The target is a DUF1833 domain-containing protein from Enterobacterales.

Target sequence: MAATITPLMDGLFTSLRSFLIAHVTVTSCRQAQQNKTAMPTGDFIVMTPLGVDGLSTNAVSYQFDPDSDTNTETHNRTTVWRCQIDFYGESAQEFANIIAMICRSDYSCEWFRRYKAETGNPLITPLFCTDPKQTAMINGEDQWENRWTCDLHAQIPASVVVPQQFMTYASVRADSVDAKFPPENV

Starting minibinder sequence: SHELERRIEARILRWMERNPDRPSEGALEFIREVLREFGLPESQYSAVKRIFNKVLQRFFMRFISQ

Folding the sequences together gives this model.
């Protein structure tokens, strides 16, 4: 049984994509990337992950499920996820300004809380977006593309669940001897 | 005209209020509906989209100052 990490990067992009398409009128919102695909037309968004930084020391909790004879160790950490958001098209500046504006307010934090409650997708808590900047881009026709960029900085709760093995008869004895653990409930 | 634009803005705002958590979801299809309802040609799509985006920005201003 392998260690698991949450949230997965794809889940973060799913949550962010849903937020962006709910608040600006774009034809597509995709991750920067890899598969060679045709350029979208009209107004569109490209998301590029910039990384994850830690904000706090890890918190560790332990869970034992006697029915499955598994013990897990959960390492929790508050982190900051950084994601570049590129807006293309005629409305790019307007959309970047809208997103940067709402990401600095409690509205976006409440939106993502409701979104997680509705969908189960990962929680993103916006801290801020950088001020939108125009970043001129020359396409393959030597023509300037209208692109506006802002970087989202958002708090996410990251955790890693590491499975541990108990020997069945030893695990019963260990639990009864060390009852001081403040076990975390689900 | 001013009056037509105001009527279009009012129609857009009512549509956004049906699902205020996702005011842009389905917007591109809705803009085509606005064209039909107001008897506007397809050449006016971009103009109605600009009106939509203006209403959208004002829609969010109502939440930011809380």
């Amino acid at each position: 049984m392998a260690a698991t990490i949450t949230p997965l990067m794809d889940g973060l992009f799913t949550s962010l994509r849903s937020f962006l398409i709910a608040h600006v009128t774009v034809t597509s919102c995709r991750q920067a990337q890899q598969n060679k695909t045709a350029m979208p037309t009209g107004d569109f968004i490209v998301m590029t992950p910039l990384g994850v930084d830690g904000l706090s020391t890890n918190a560790v909790s332990y869970q034992f499920d006697p029915d499955s004879d598994t013990n897990t160790e959960t390492h929790n950490r508050t982190t900051v996820w950084r994601c570049q958001i590129d807006f293309y098209g005629e409305s790019a500046q307007e959309f970047a300004n809208i997103i940067a504006m709402i990401c600095r307010s409690d509205y976006s934090c409440e939106w993502f809380r409701r979104y997680k409650a509705e969908t189960g997708n990962p929680l993103i808590t916006p801290l801020f977006c950088t001020d939108p900047k125009q970043t001129a881009m020359i396409n393959g026709e030597d023509q300037w593309e209208n692109r506006w960029t802002c970087d989202l900085h958002a708090q996410i709760p990251a955790s890693v669940v590491v499975p541990q093995q108990f020997m069945t008869y030893a695990s019963v004895r260990a639990d009864s001897v060390d009852a001081k653990f403040p076990p975390e409930n689900v | 005209s001013h009056e037509l634009e105001r009527r279009i803005e009012a129609r857009i705002l009512r549509w956004m209020e049906r699902n205020p958590d996702r005011p842009s979801e389905g917007a591109l299809e809705f803009i085509r509906e606005v064209l039909r309802e107001f008897g506007l040609p397809e050449s006016q799509y971009s103009a109605v989209k600009r009106i939509f985006n203006k209403v959208l920005q004002r829609f969010f201003m109502r939440f930011i100052s809380q």

All structures and outcomes described here are model predictions, untested by experiment.

## Step 1: F52N

The substitution F52N, in helix 3 of the binder, ranks lower than the starting design, which remains the parent sequence. F52 rests against target T25, whereas the asparagine variant cannot be placed reliably on the target. A small polar amide is probably a poor replacement for the ring's broad nonpolar surface.

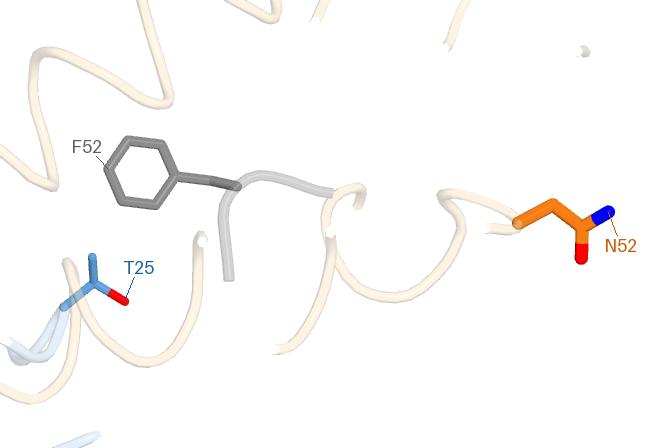
F52N near target T25, with the variant laid onto the parent's pose, the old side chain gray, the new one orange and the target residue blue. In every panel, a dashed line is a polar contact in that particular model; the text goes by what most predictions agree on, which may be fewer bonds.

## Step 2: D21S/K54T

Combining D21S in a loop with K54T in helix 3 is predicted to worsen binding, and neither is kept. Binder D21 lies against target W111, makes a backbone hydrogen bond to it and forms a salt bridge with target R114. Binder K54 only grazes target E94. The variant has no dependable pose. Losing the aspartate's charge is a plausible cause, although the two effects cannot be separated.

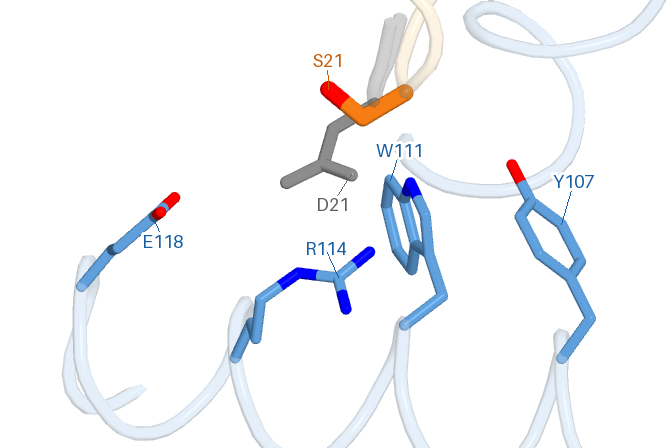
D21S with target Y107, W111, R114 and E118.

## Step 3: Q57L/F63R

The helix 3 pair Q57L/F63R is superior by the score and enters the parent sequence. Binder Q57 packs against target I98, while its replacement lightly touches target I98 and M101. Binder R63 keeps the phenylalanine's contact with target Y107 but brings a positive charge close to target R114, and binder F60 loses its own contact with Y107. These contacts do not readily explain the gain. Leucine may suit the nonpolar surroundings, but neither substitution is tested alone.

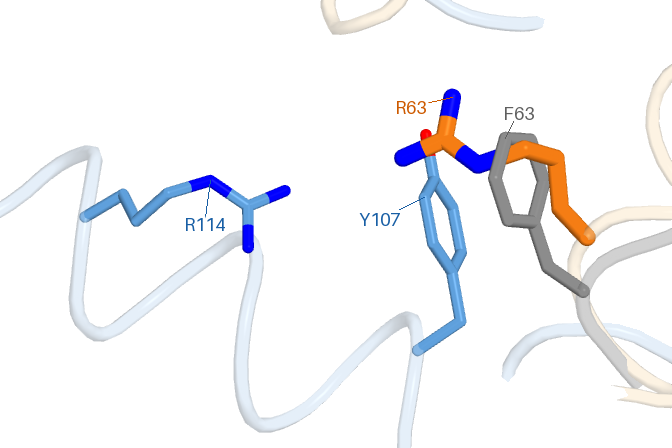
F63R with target Y107 and R114.

## Step 4: S24A

In the loop before helix 2, S24A is expected to enhance affinity and is carried forward. The serine hydrogen-bonds to the backbone of target H23 and V24 and packs against both, as well as target T25. Alanine gives up those bonds and the T25 contact, but retains the other packing and a backbone-to-backbone hydrogen bond with target A22. Binder E25 also gains a backbone bond to target I21. Main-chain pairing may therefore matter more here than the hydroxyl does.

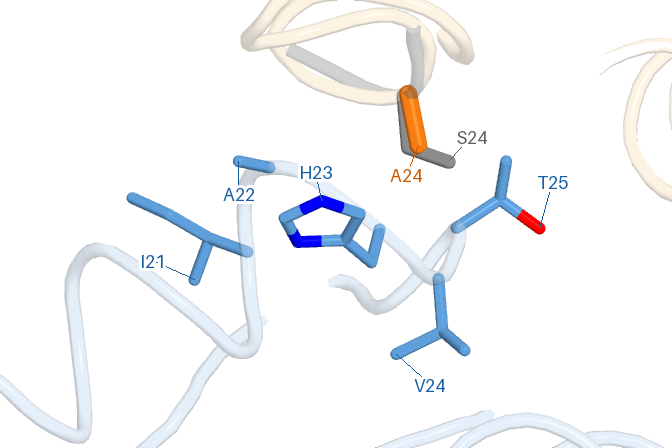
S24A with target residues I21 through T25.

## Step 5: L56S

With L56S in helix 3, the design is far less likely to bind, by the model, so leucine stays. Both side chains make only marginal contact with target H23, but the backbone bond between binder E25 and target I21 disappears. Direct contacts explain little of so large a drop. Leucine may help hold the helix and loop in position, a role that a small polar residue would fill poorly.

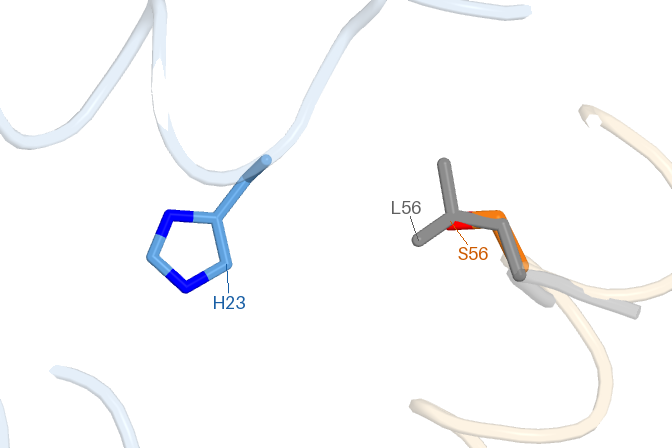
L56S beside target H23.

## Step 6: K49R

K49R, also in helix 3, ranks about level with the parent sequence and is not adopted. Both residues form a salt bridge with target D43, and arginine adds a hydrogen bond to the backbone of target T25. An extra polar contact need not bring a net gain, perhaps because it replaces bonds to water.

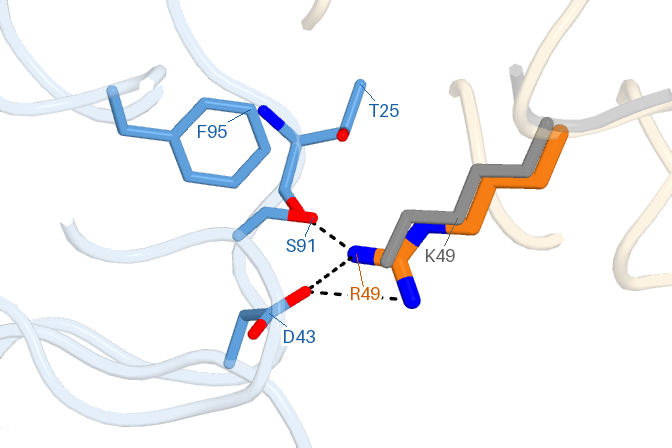
K49R with target T25, D43, S91 and F95.

## Step 7: N53Y/I64Y

Placing two tyrosines in helix 3, N53Y/I64Y, gives a far inferior design by the score, and both are discarded. In the parent sequence, N53 hydrogen-bonds to target T25 and lies against target F95, while I64 meets target M101 and S105. The model finds no convincing arrangement for the variant. One or both rings may be too bulky for these sites.

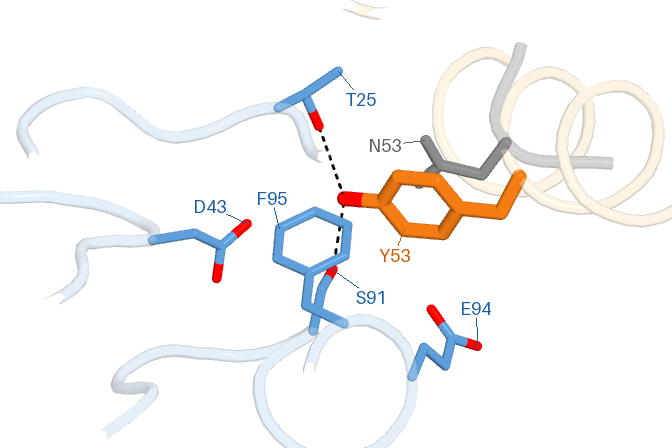
N53Y with target T25, D43, S91, E94 and F95.

## Step 8: N53P

N53P is predicted to bind far better and becomes part of the parent sequence. Proline loses the asparagine's hydrogen bond to target T25 but packs against target E94 as well as F95. Elsewhere, binder P23, A24 and R50 gain packing against target H23, T25 and E90, respectively. Binder R63 no longer sits close to the like charge of target R114, although binder E25 loses its backbone bond to target I21.

Proline usually disrupts helices because it lacks a backbone amide hydrogen. Here its compact, rigid ring may adjust helix 3 so that several parts of the binder fit more closely.

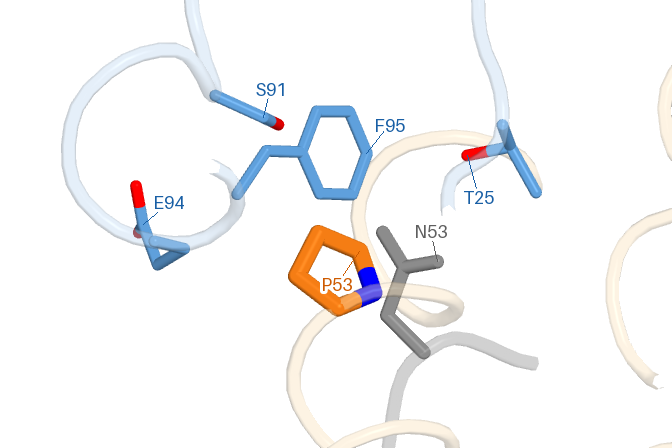
N53P with target T25, S91, E94 and F95.

## Step 9: P23V/E25K

The loop variant P23V/E25K ranks far lower and is set aside. Binder P23 sits against target H23, and binder E25 only brushes target I21 and A22. After the change, no pose is trustworthy. Removing proline could loosen the loop, and reversing a charge could disturb its surroundings, but this pair cannot distinguish the two explanations.

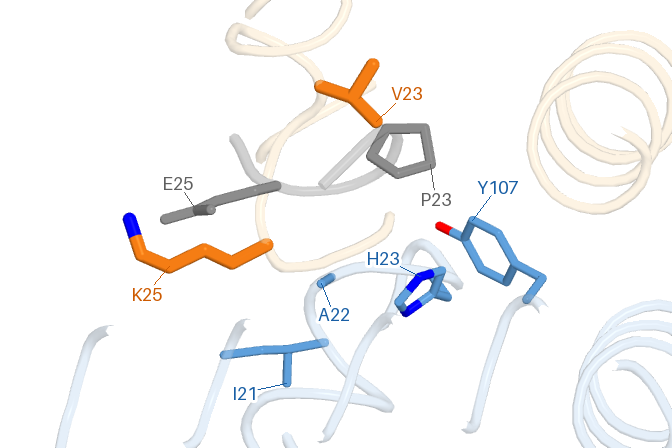
P23V/E25K laid onto the parent's pose, with target I21, A22, H23 and Y107.

## Step 10: R22M/P53A

Changing the loop and helix 3 together with R22M/P53A is expected to reduce affinity greatly, so the parent sequence stands. Binder R22 contacts target A22, and binder P53 contacts target E94 and F95. The variant's placement is too uncertain to show what replaces them. Alanine lacks proline's backbone constraint and methionine lacks arginine's charge, and either loss could contribute.

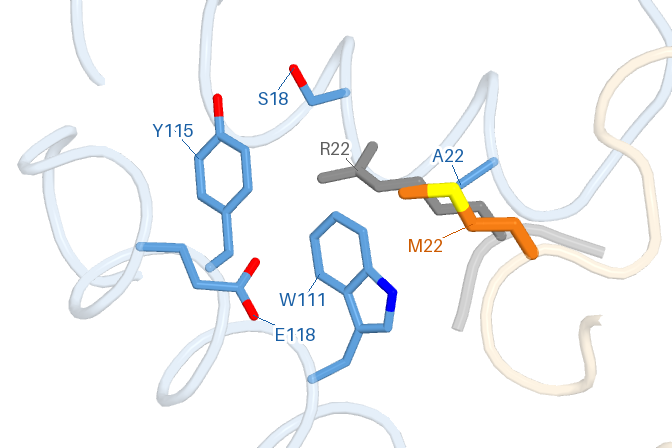
R22M with target S18, A22, W111, Y115 and E118.

## Step 11: P23L

By the model, the single loop substitution P23L makes binding far less likely, and proline is retained. The parent's proline packs against target H23, while the leucine variant yields no reliable complex. Taken with the valine in step 9, this suggests that nonpolar character is insufficient and that the loop depends on proline's shape or rigidity.

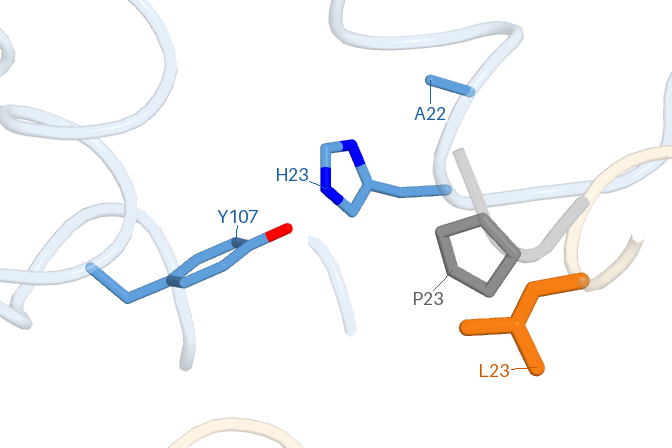
P23L with target A22, H23 and Y107.

## Step 12: R22Y

At the neighboring loop position, R22Y is far inferior by the score and is dropped. Arginine lies against target A22, but with tyrosine the binder's position becomes uncertain. That one contact hardly accounts for the loss. Arginine's charge or reach may matter, which would also fit the methionine-containing variant in step 10.

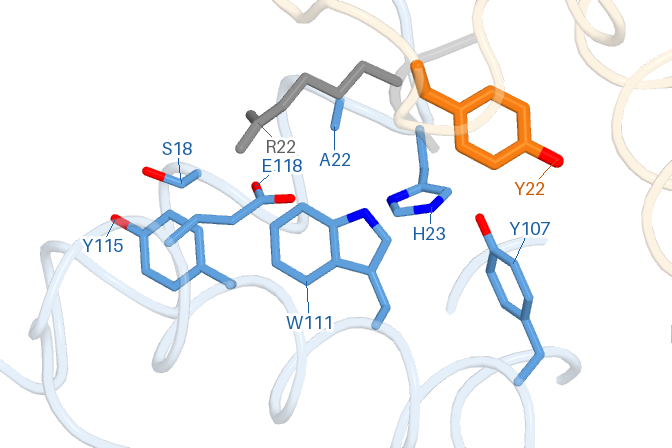
R22Y with target S18, A22, H23, Y107, W111, Y115 and E118.

## Step 13: L56W

Enlarging a helix 3 side chain with L56W gives a design predicted to bind far worse, leaving the parent sequence unchanged. Leucine skims target H23, V24, T25, F95 and I98, whereas tryptophan presses against target H23, I98, M101 and I102. Meanwhile, binder F60 loses its packing with target H23 and I98, binder A24 loses target T25, and binder R63 again approaches target R114.

The large ring appears to make its contacts at its neighbors' expense. Since serine also fares poorly, this position seems to favor a medium-sized nonpolar residue.

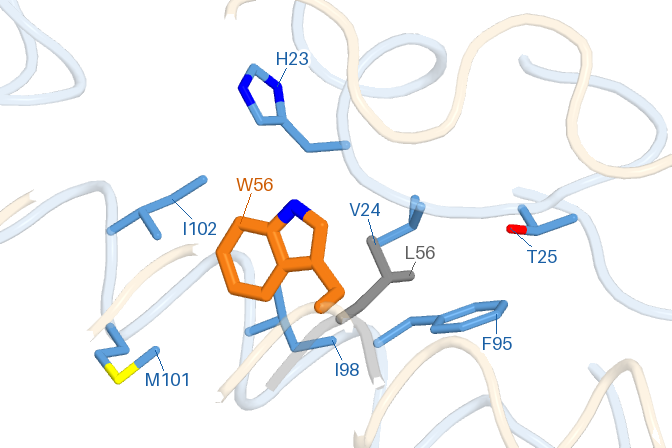
L56W with target H23, V24, T25, F95, I98, M101 and I102.

## Step 14: R50K

R50K in helix 3 leaves predicted binding essentially unchanged, and arginine stays. Binder R50 both packs against target E90 and forms a salt bridge with it, while lysine keeps only the salt bridge. The additional packing seems dispensable when the positive charge is preserved.

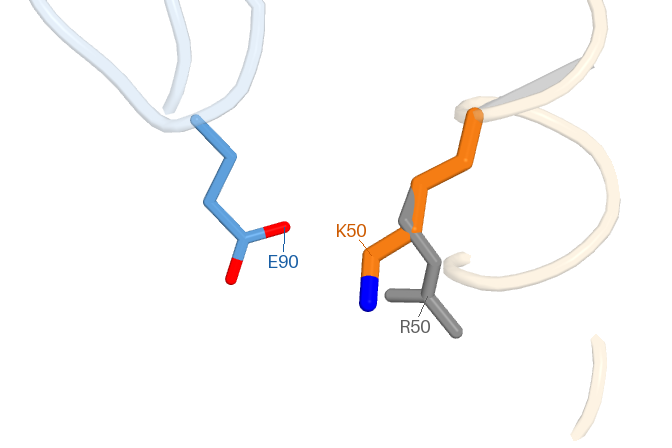
R50K beside target E90.

## Step 15: K49R

Repeated in a parent sequence that now contains P53, K49R again ranks about the same and is not kept. Lysine pairs with target D43, but this time arginine forms its salt bridge with target E90. With two acidic residues within reach, a long basic side chain can apparently change partners at little cost.

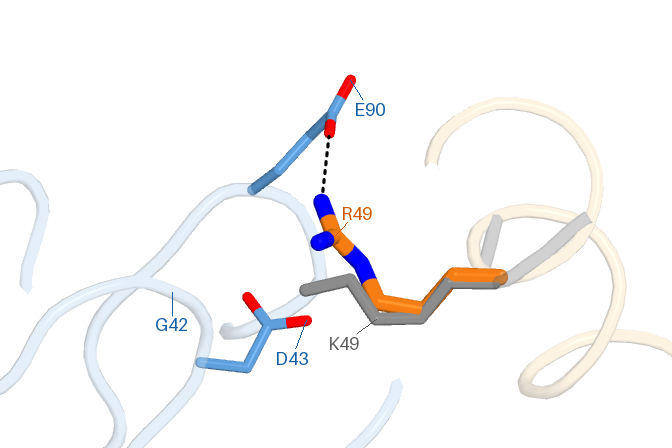
K49R with target G42, D43 and E90.

## Step 16: A27L

The helix 2 substitution A27L ranks far lower and is rejected. Alanine fits against target T25, whereas leucine finds no consistent target contact and the binder shifts position. Binder P23 and A24 lose their packing with target H23 and T25. Binder D21 is no longer near the like charge of target E118, but this evidently does not compensate. The original pose probably has too little room for leucine.

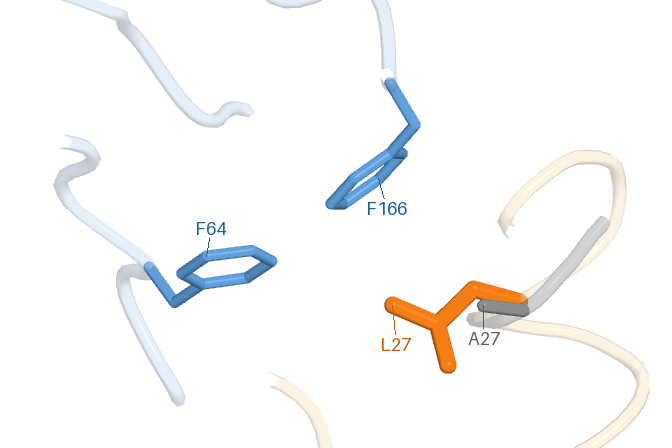
A27L with the old binder laid onto the new pose, showing target F64 and F166.

## The resulting design

The best design carries S24A/N53P/Q57L/F63R. It ranks far higher than the starting design, and its interface is predicted with confidence.

Final sequence: SHELERRIEARILRWMERNPDRPAEGALEFIREVLREFGLPESQYSAVKRIFPKVLLRFFMRRISQ

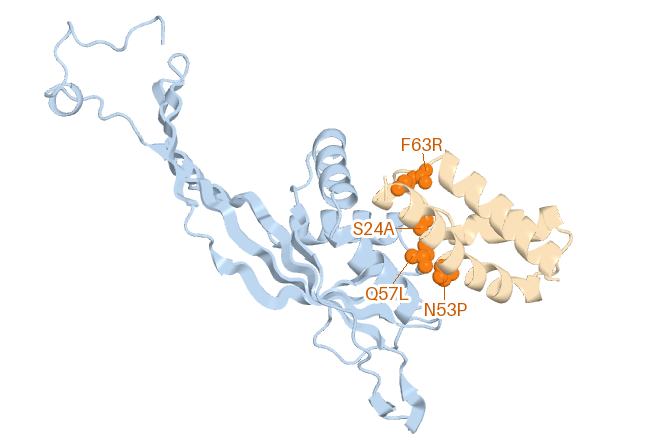
The whole final complex, with the target pale blue, the binder pale orange and the side chains that differ from the start as orange spheres.

## What the predictions favor

The predictions favor a closely fitted binder loop along target residues A22 to T25. Binder R22 and P23 are best retained, and alanine is preferred to serine at position 24, where the backbone pairs with target A22. On one side of this segment, binder D21 engages target W111 and R114. On the other, the small binder A27 meets target T25, and binder L28 meets target T27.

In helix 3, the favored residues are phenylalanine at 52 against target T25, proline at 53 against target E94 and F95, and a medium-sized leucine at 56. Nonpolar binder L57, F60, M61 and I64 together cover target I98, M101 and I102, although their individual contributions are not isolated. Positions 49 and 50 face acidic target D43 and E90, and each accepts lysine or arginine.

The model disfavors added bulk at binder positions 27 and 56, small polar residues at 52 and 56, and the tyrosine pair at 53 and 64. Above all, it favors side chains that let the loop and helix 3 sit against the target together.